The starting design was a 63-residue minibinder that had no clearly defined place to sit on its target, choline dehydrogenase from Microbulbifer. All structures and binding outcomes described here are computed predictions, not experimental findings.

Target sequence: MPSGINDLPSIVRQFYLLISLSTFAGCVSNPELKCNPGEQLQIHDQLFFGTETFTGEVSDAEWRDFLANAVSPRFPNGFTVLSGRGQWRGSSGEIVRERSKVLLLVHRETAESDTAIGELVDIYKRRFQQESVLRVRNQVCVSFK

Starting binder sequence: MSVEVFGPDADGKQVTAPHEVTAEKVGENYAYRFRNLETGQEFYIELEITEEENEALLALYRR

The two are predicted to dock like this:
């Protein structure tokens, strides 16, 4: 199963795939989400970026610059952006609302990906004086077609 | 549906916990509610997405 099958050297993999019809033995994974054959376990991350600042709001130009210069270099295979309004309700009933941008990332669970996400969060917080960025994470099964 | 939510990382804020995710159409938008299963605290985000995009997003959460 998904323990690095896609990391074979390309030349060796290509040569053996044309000759060999060997079956792939799946391994029993830990008690986590199990994917069907042909699927790979990956991580779906959502980052919720607030846009309110002390002096105004993150502009479209500033947002696009963040995407082009911080996000794209770290996730060159692609990502999705959604727009919305975030709301927080504390235990006291206090409501905080702001326009938000949501970054959707599907990636392998690696230290490199986790570090990259941490860097995006740190860059955004420093650049736009945000105290926090909400991160929602779940496992998904993906197919490469 | 349950997801893992990572909270603010600075200043001793609550760490992560499993959250229940539900979605509801609100006008032309979709409101997503995340309820912390350990504390009952909730947060919302109202997304400006189409019905097709909402169905795709929900499918990601249910996997």
């Amino acid at each position: 199963m998904p323990s690095g099958i896609n990391d074979l050297p390309s030349i060796v993999r290509q040569f053996y795939l044309l000759i060999s019809l060997s079956t792939f033995a799946g391994c029993v994974s830990n008690p986590e989400l199990k994917c069907n054959p042909g699927e790979q376990l990956q991580i779906h991350d959502q980052l919720f970026f607030g846009t309110e600042t002390f002096t105004g709001e993150v502009s479209d130009a500033e947002w696009r610059d963040f995407l082009a210069n911080a996000v794209s270099p770290r996730f060159p295979n692609g990502f999705t952006v959604l727009s919305g309004r975030g709301q927080w309700r504390g235990s006291s009933g206090e409501i905080v609302r702001e326009r938000s941008k949501v970054l959707l990332l599907v990636h392998r669970e690696t230290a490199e990906s986790d570090t990259a996400i941490g860097e995006l969060v740190d860059i955004y917080k420093r650049r736009f004086q945000q105290e926090s960025v909400l991160r929602v994470r779940n496992q998904v099964c993906v197919s490469f077609k | 549906m349950s997801v893992e939510v990572f909270g603010p990382d600075a200043d001793g804020k609550q760490v992560t916990a499993p959250h229940e995710v539900t979605a509801e159409k609100v006008g032309e938008n979709y409101a997503y509610r995340f309820r912390n299963l350990e504390t009952g605290q909730e947060f919302y985000i109202e997304l400006e997405i189409t019905e097709e995009e909402n169905e795709a997003l929900l499918a990601l959460y249910r996997r």

The first trial built the R63Q variant from the starting design, and it was predicted to be the stronger binder. With arginine at the tip of the binder's C-terminal loop, the complex had been uncertain. With glutamine it took on a defined pose, in which Q63 rested against target L33. A shorter, neutral side chain may fit better beside that leucine. This variant became the current lead.

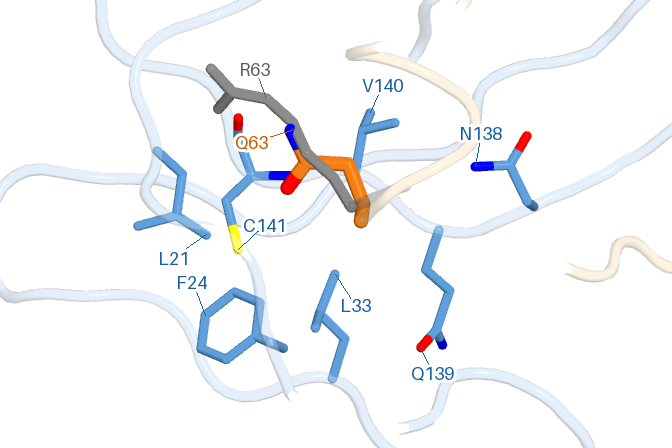
R63Q near target L33, Q139, V140 and C141, with the old binder overlaid on the new pose, the old side chain gray, the new one orange and target residues blue. These views use one predicted model apiece and draw its polar contacts as dashes; the description keeps to bonds found in a majority of the models.

With F43L, in the binder's fourth strand, the complex was predicted to bind less tightly than the current lead. F43 had lain against target W88 and L134, whereas the leucine variant could not be placed reliably. A broad aromatic ring probably covers this hydrophobic patch better, and phenylalanine stayed.

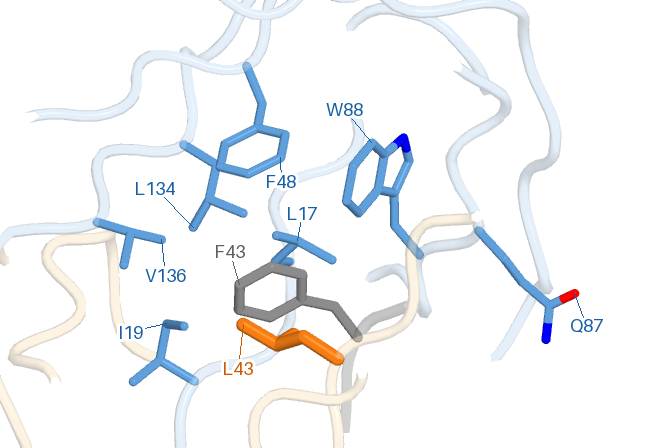
F43L with target F48, W88, L134 and V136.

When Y44Q was introduced next door, the computed verdict was a large improvement. Both residues made a backbone hydrogen bond with the backbone of target Q87, but only tyrosine also packed against that residue. Elsewhere, binder Y61 stopped packing on target Q46. These lost contacts do not readily explain the gain. Y44Q joined R63Q in the current lead.

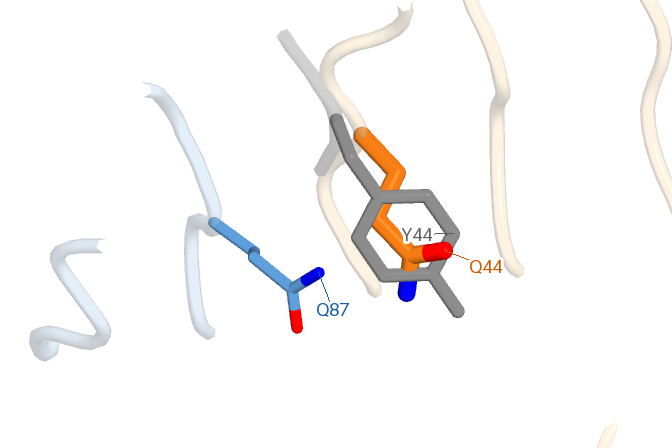
Y44Q beside target Q87.

Under E4F and G7S, both in the first strand, predicted affinity moved downward. Position 4 kept its backbone hydrogen bond with target R137, and its new ring reached target N30. Position 7 only grazed target L134, before and after. Farther away, binder L60 lost its packing on target L104, while binder Y61 settled back onto target Q46. Neither substitution could be blamed alone, and both were dropped.

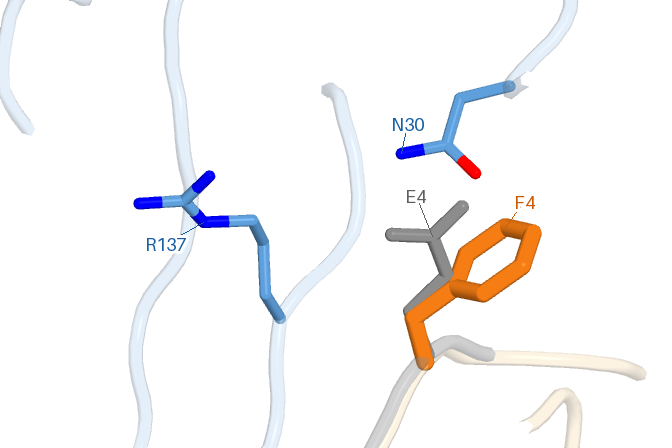
E4F near target N30 and R137, with the old binder overlaid on the new pose.

The Q63W variant came out as a far weaker binder in the predictions. In the current lead, Q63 packed against target V140 and hydrogen-bonded to the backbone of target C141. Tryptophan found no lasting contact, and binder L60 again came off target L104. The bulky ring apparently could not stand in for a slim, flexible amide, so glutamine remained.

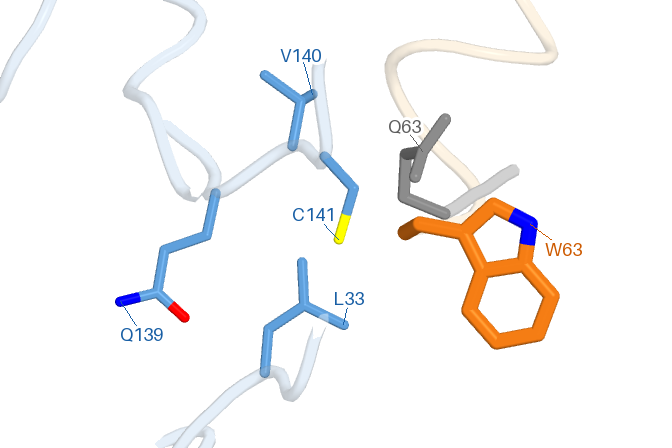
Q63W with target L33, Q139, V140 and C141.

Restoring the original residue with Q63R gave a complex expected to bind less tightly than the current lead. Arginine merely brushed target L33, giving up glutamine's contacts with target V140 and C141. Since arginine also donates hydrogen bonds, glutamine's advantage may lie in its length or lack of charge. The reversal was not kept.

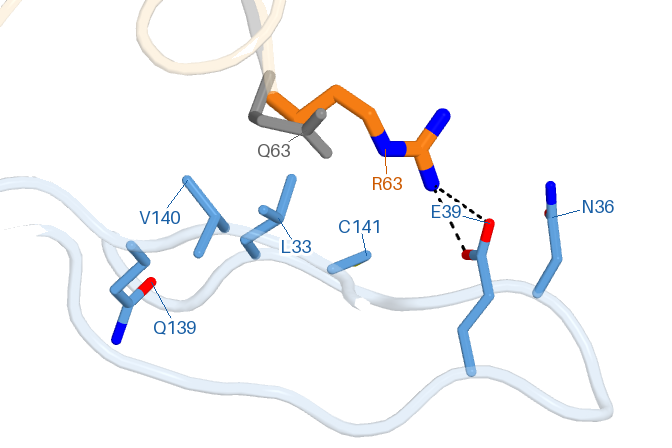
Q63R with target L33, N36, E39, V140 and C141.

When V15T and I45T went in together, the modelled result was a large impairment. Position 15, in the second strand, had no stable target contact in either form. I45, in the fourth, had covered target F48, G84 and G86. Threonine kept F48 and added a hydrogen bond to target S100, but lost both glycines. Glycines leave a strand's surface open to a larger nonpolar side chain, so that loss is a plausible cause, although V15T may also have contributed. The pair was discarded.

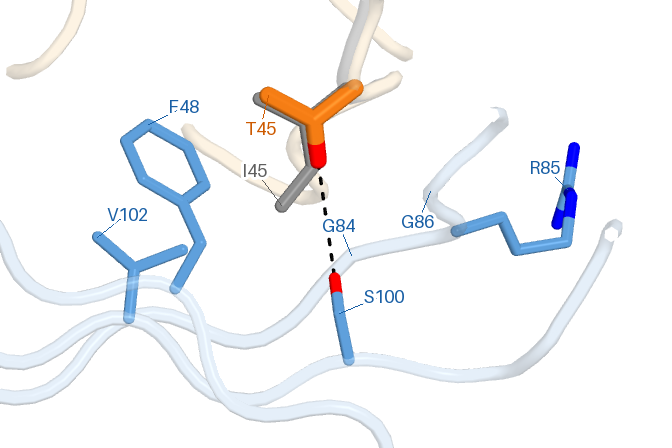
I45T with target F48, G84, G86 and S100.

Under E38R combined with F43L, computed affinity fell. Loop residue 38, previously free of steady target contacts, now packed against target T23 and F24 and hydrogen-bonded to the T23 backbone. L43 touched target W88 and L134, as F43 had. However, the pose shifted, and binder P8, L47 and E48 lost their packing on target S132, L82 and S83, respectively. The new contacts seemingly did not make up for those losses, and neither substitution was carried forward.

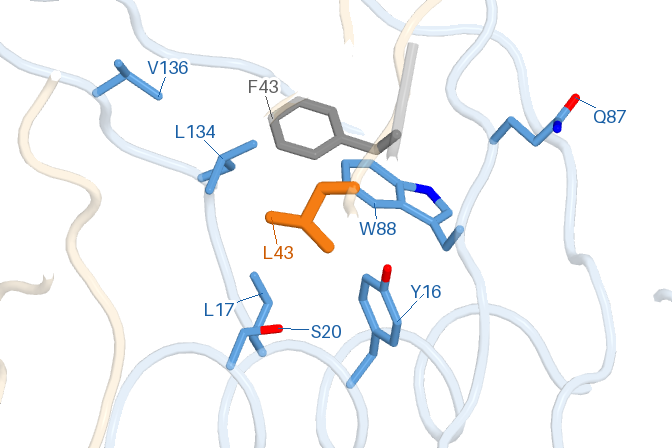
F43L with target Y16, L17, W88, L134 and V136.

The Q44H variant was predicted to be much the weaker binder. Like glutamine, histidine kept the backbone pairing with target Q87, so the local contacts offer little explanation. The differences lay in the binder's helix, where L60 lost target L104 and Y61 regained packing on target Q46. Glutamine stayed, having outperformed both ring-bearing residues at this position.

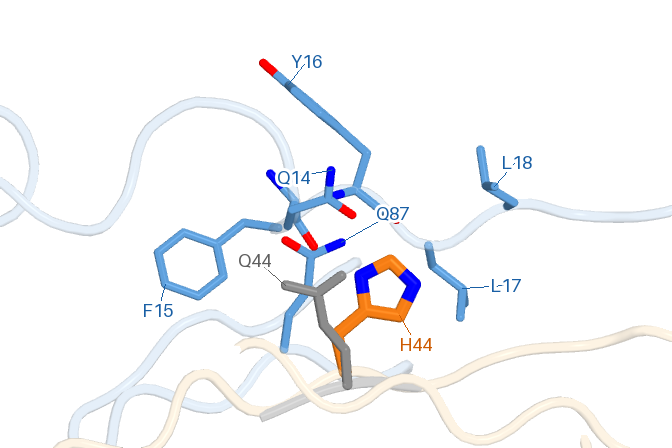
Q44H near target Q87 and Q14 through L18, with the old binder overlaid on the new pose.

With the loop substitution E48N, the modelled complex bound far less tightly. E48 had packed against target S83 and shared a backbone hydrogen bond with it, but the asparagine variant had no dependable pose. Asparagine has the same backbone groups, which suggests that glutamate's reach or negative charge was what mattered. E48 was retained.

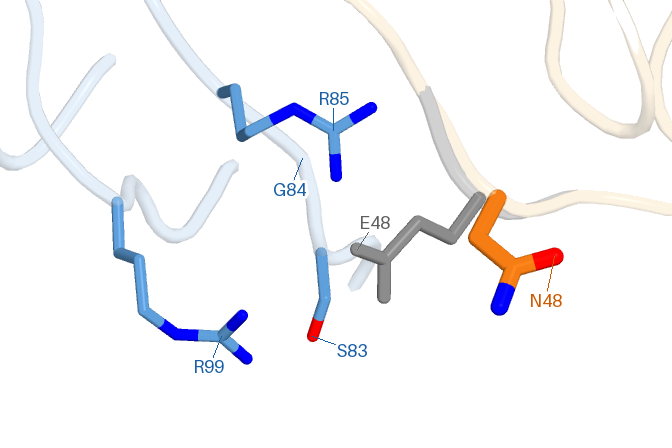
E48N near target S83, G84, R85 and R99, with the variant overlaid on the earlier design's pose.

For F34D, in the third strand, the predicted verdict was a severe impairment. F34 had nestled against target F48 and V136, and with aspartate the binder's placement became uncertain. Burying a charge against nonpolar side chains is costly, and losing the ring probably left a gap as well. The current lead stood.

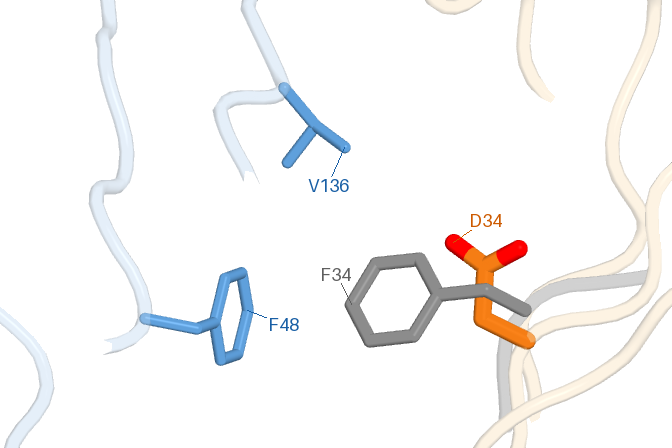
F34D facing target F48 and V136.

Under F43W, expected affinity dropped sharply. Tryptophan kept phenylalanine's contacts with target W88 and L134 and added target F48 and V136. Meanwhile, binder L60 lost target L104, and binder Y61 traded packing on target H44 for target Q46. The larger ring may have gained its contacts at the expense of the helix's fit. Phenylalanine was kept.

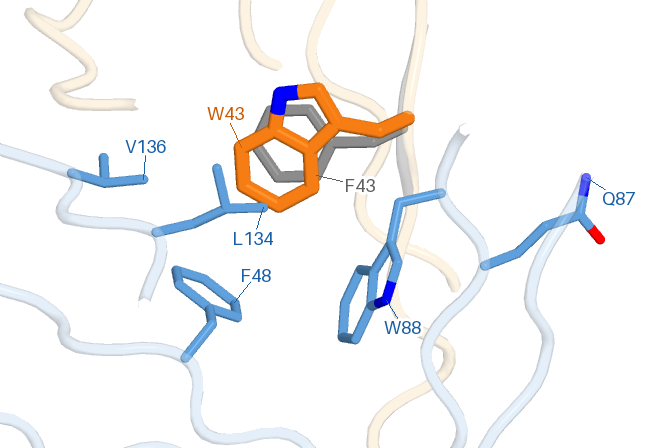
F43W with target F48, W88, L134 and V136.

The F6I variant was computed to be a far stronger binder. In the first strand, both residues paired with the backbone of target R135 and packed against target R135 and R137, so the contacts do not account for the difference. One possibility is that isoleucine, which is beta-branched and favors strands, steadied the pairing. F6I was added to the current lead.

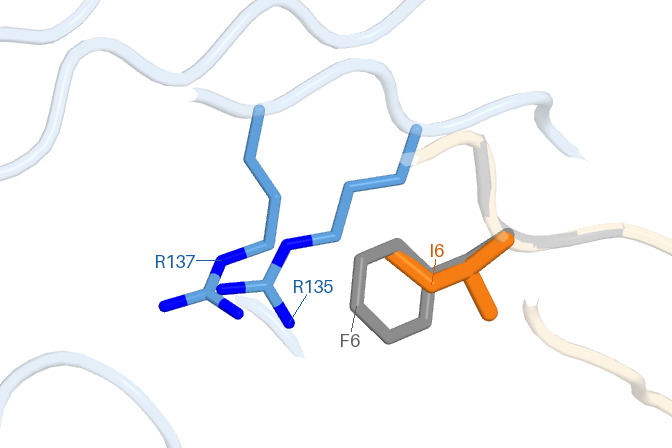
F6I beside target R135 and R137, with the old binder overlaid on the new pose.

With S2K and F34Y together, the complex was predicted to bind more tightly than that new lead. Position 2 only skimmed target N138 in either form, and Y34 preserved the ring's packing on target F48 and V136. Binder F43 gained target V136 and binder I45 gained target G84, while binder E48 stopped packing on target S83. This could reflect a snugger hydrophobic center, but neither substitution was tested alone. Both were carried forward.

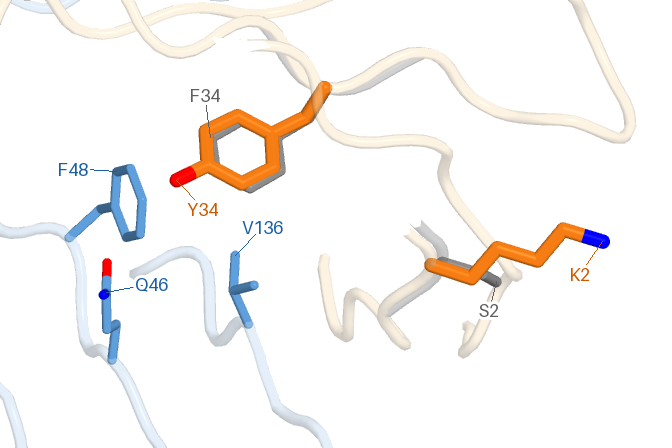
F34Y and S2K, shown with target Q46, F48 and V136.

When E4D and L57V were introduced, the verdict for predicted binding was essentially no change. Aspartate preserved position 4's backbone hydrogen bond with target R137. In the helix, L57 had only lightly touched target H44, Q46, L82 and L104, and valine still brushed all but H44. Binder Y61 picked up target V136 as binder I45 lost target G84. These conservative changes seemed tolerable as a pair, but the current lead was not replaced.

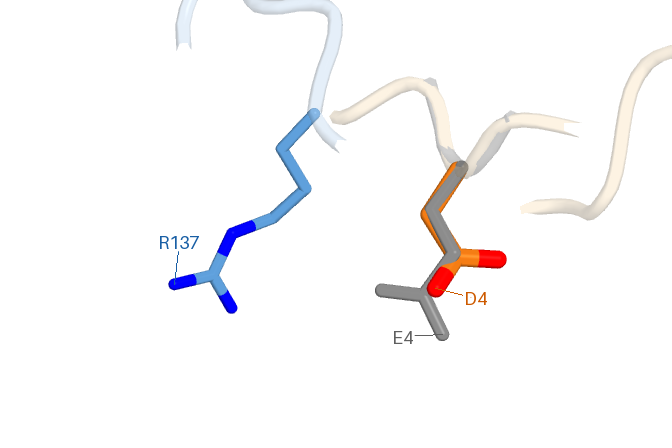
E4D beside target R137.

Under Y61K, in the helix, modelled affinity moved steeply downward. Tyrosine had packed against target H44 and hydrogen-bonded to target Q46, whereas lysine held on to nothing consistently. The pose shifted, bringing binder I45, E53 and A56 into contact with target W88, L82 and H44, respectively. But binder Y34 and F43 both lost target F48, and F43 also lost target V136. Tyrosine, which was kept, probably helps hold the whole binder in position.

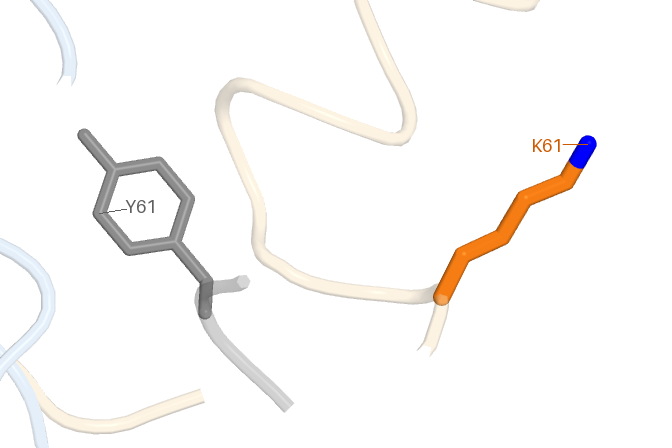
Y61K with the old binder overlaid on the new pose and no target residue near enough to draw.

The best design overall carried S2K, F6I, F34Y, Y44Q and R63Q. It was predicted to bind far better than the starting design, through a confidently modelled interface.

Its sequence: MKVEVIGPDADGKQVTAPHEVTAEKVGENYAYRYRNLETGQEFQIELEITEEENEALLALYRQ

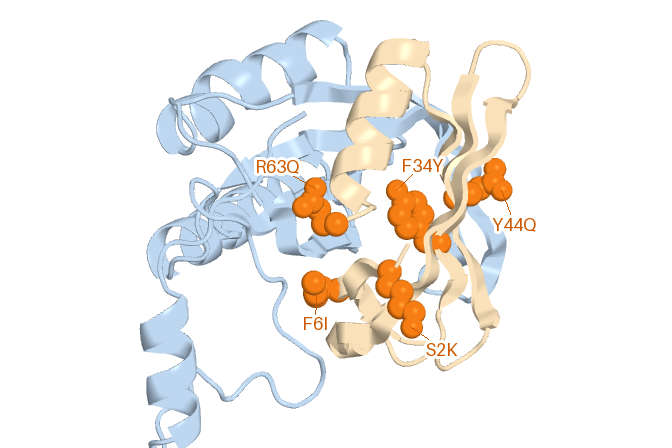
The whole final complex, with the target pale blue, the binder pale orange and side chains that differ from the start as orange spheres.

For this target, the predictions favor a binder that pairs with two target strands, backbone to backbone. Binder E4 and I6 paired with target R137 and R135, while binder Q44, E46 and E48 paired with target Q87, R85 and S83. Side chains mattered even here, with isoleucine preferred at 6, glutamine at 44 and glutamate at 48, where it formed a salt bridge with target R99 in the final complex.

They also favor well-fitted hydrophobic cover for target F48, W88, L134 and V136: an aromatic ring at binder position 34, phenylalanine at 43 and probably isoleucine at 45. Toward the binder's C-terminus, they favor L60 against target L104, a tyrosine at 61 that packs on target H44 and hydrogen-bonds to target Q46, and a glutamine at 63 that reaches the backbone of target C141.

The choices they disfavor are aspartate at binder position 34, leucine or tryptophan at 43, tyrosine or histidine at 44, asparagine at 48, lysine at 61, and arginine or tryptophan at 63. Several variants gained local contacts and still fared worse, so a substitution is best judged by whether the strands, the hydrophobic center and the helix all stay seated together.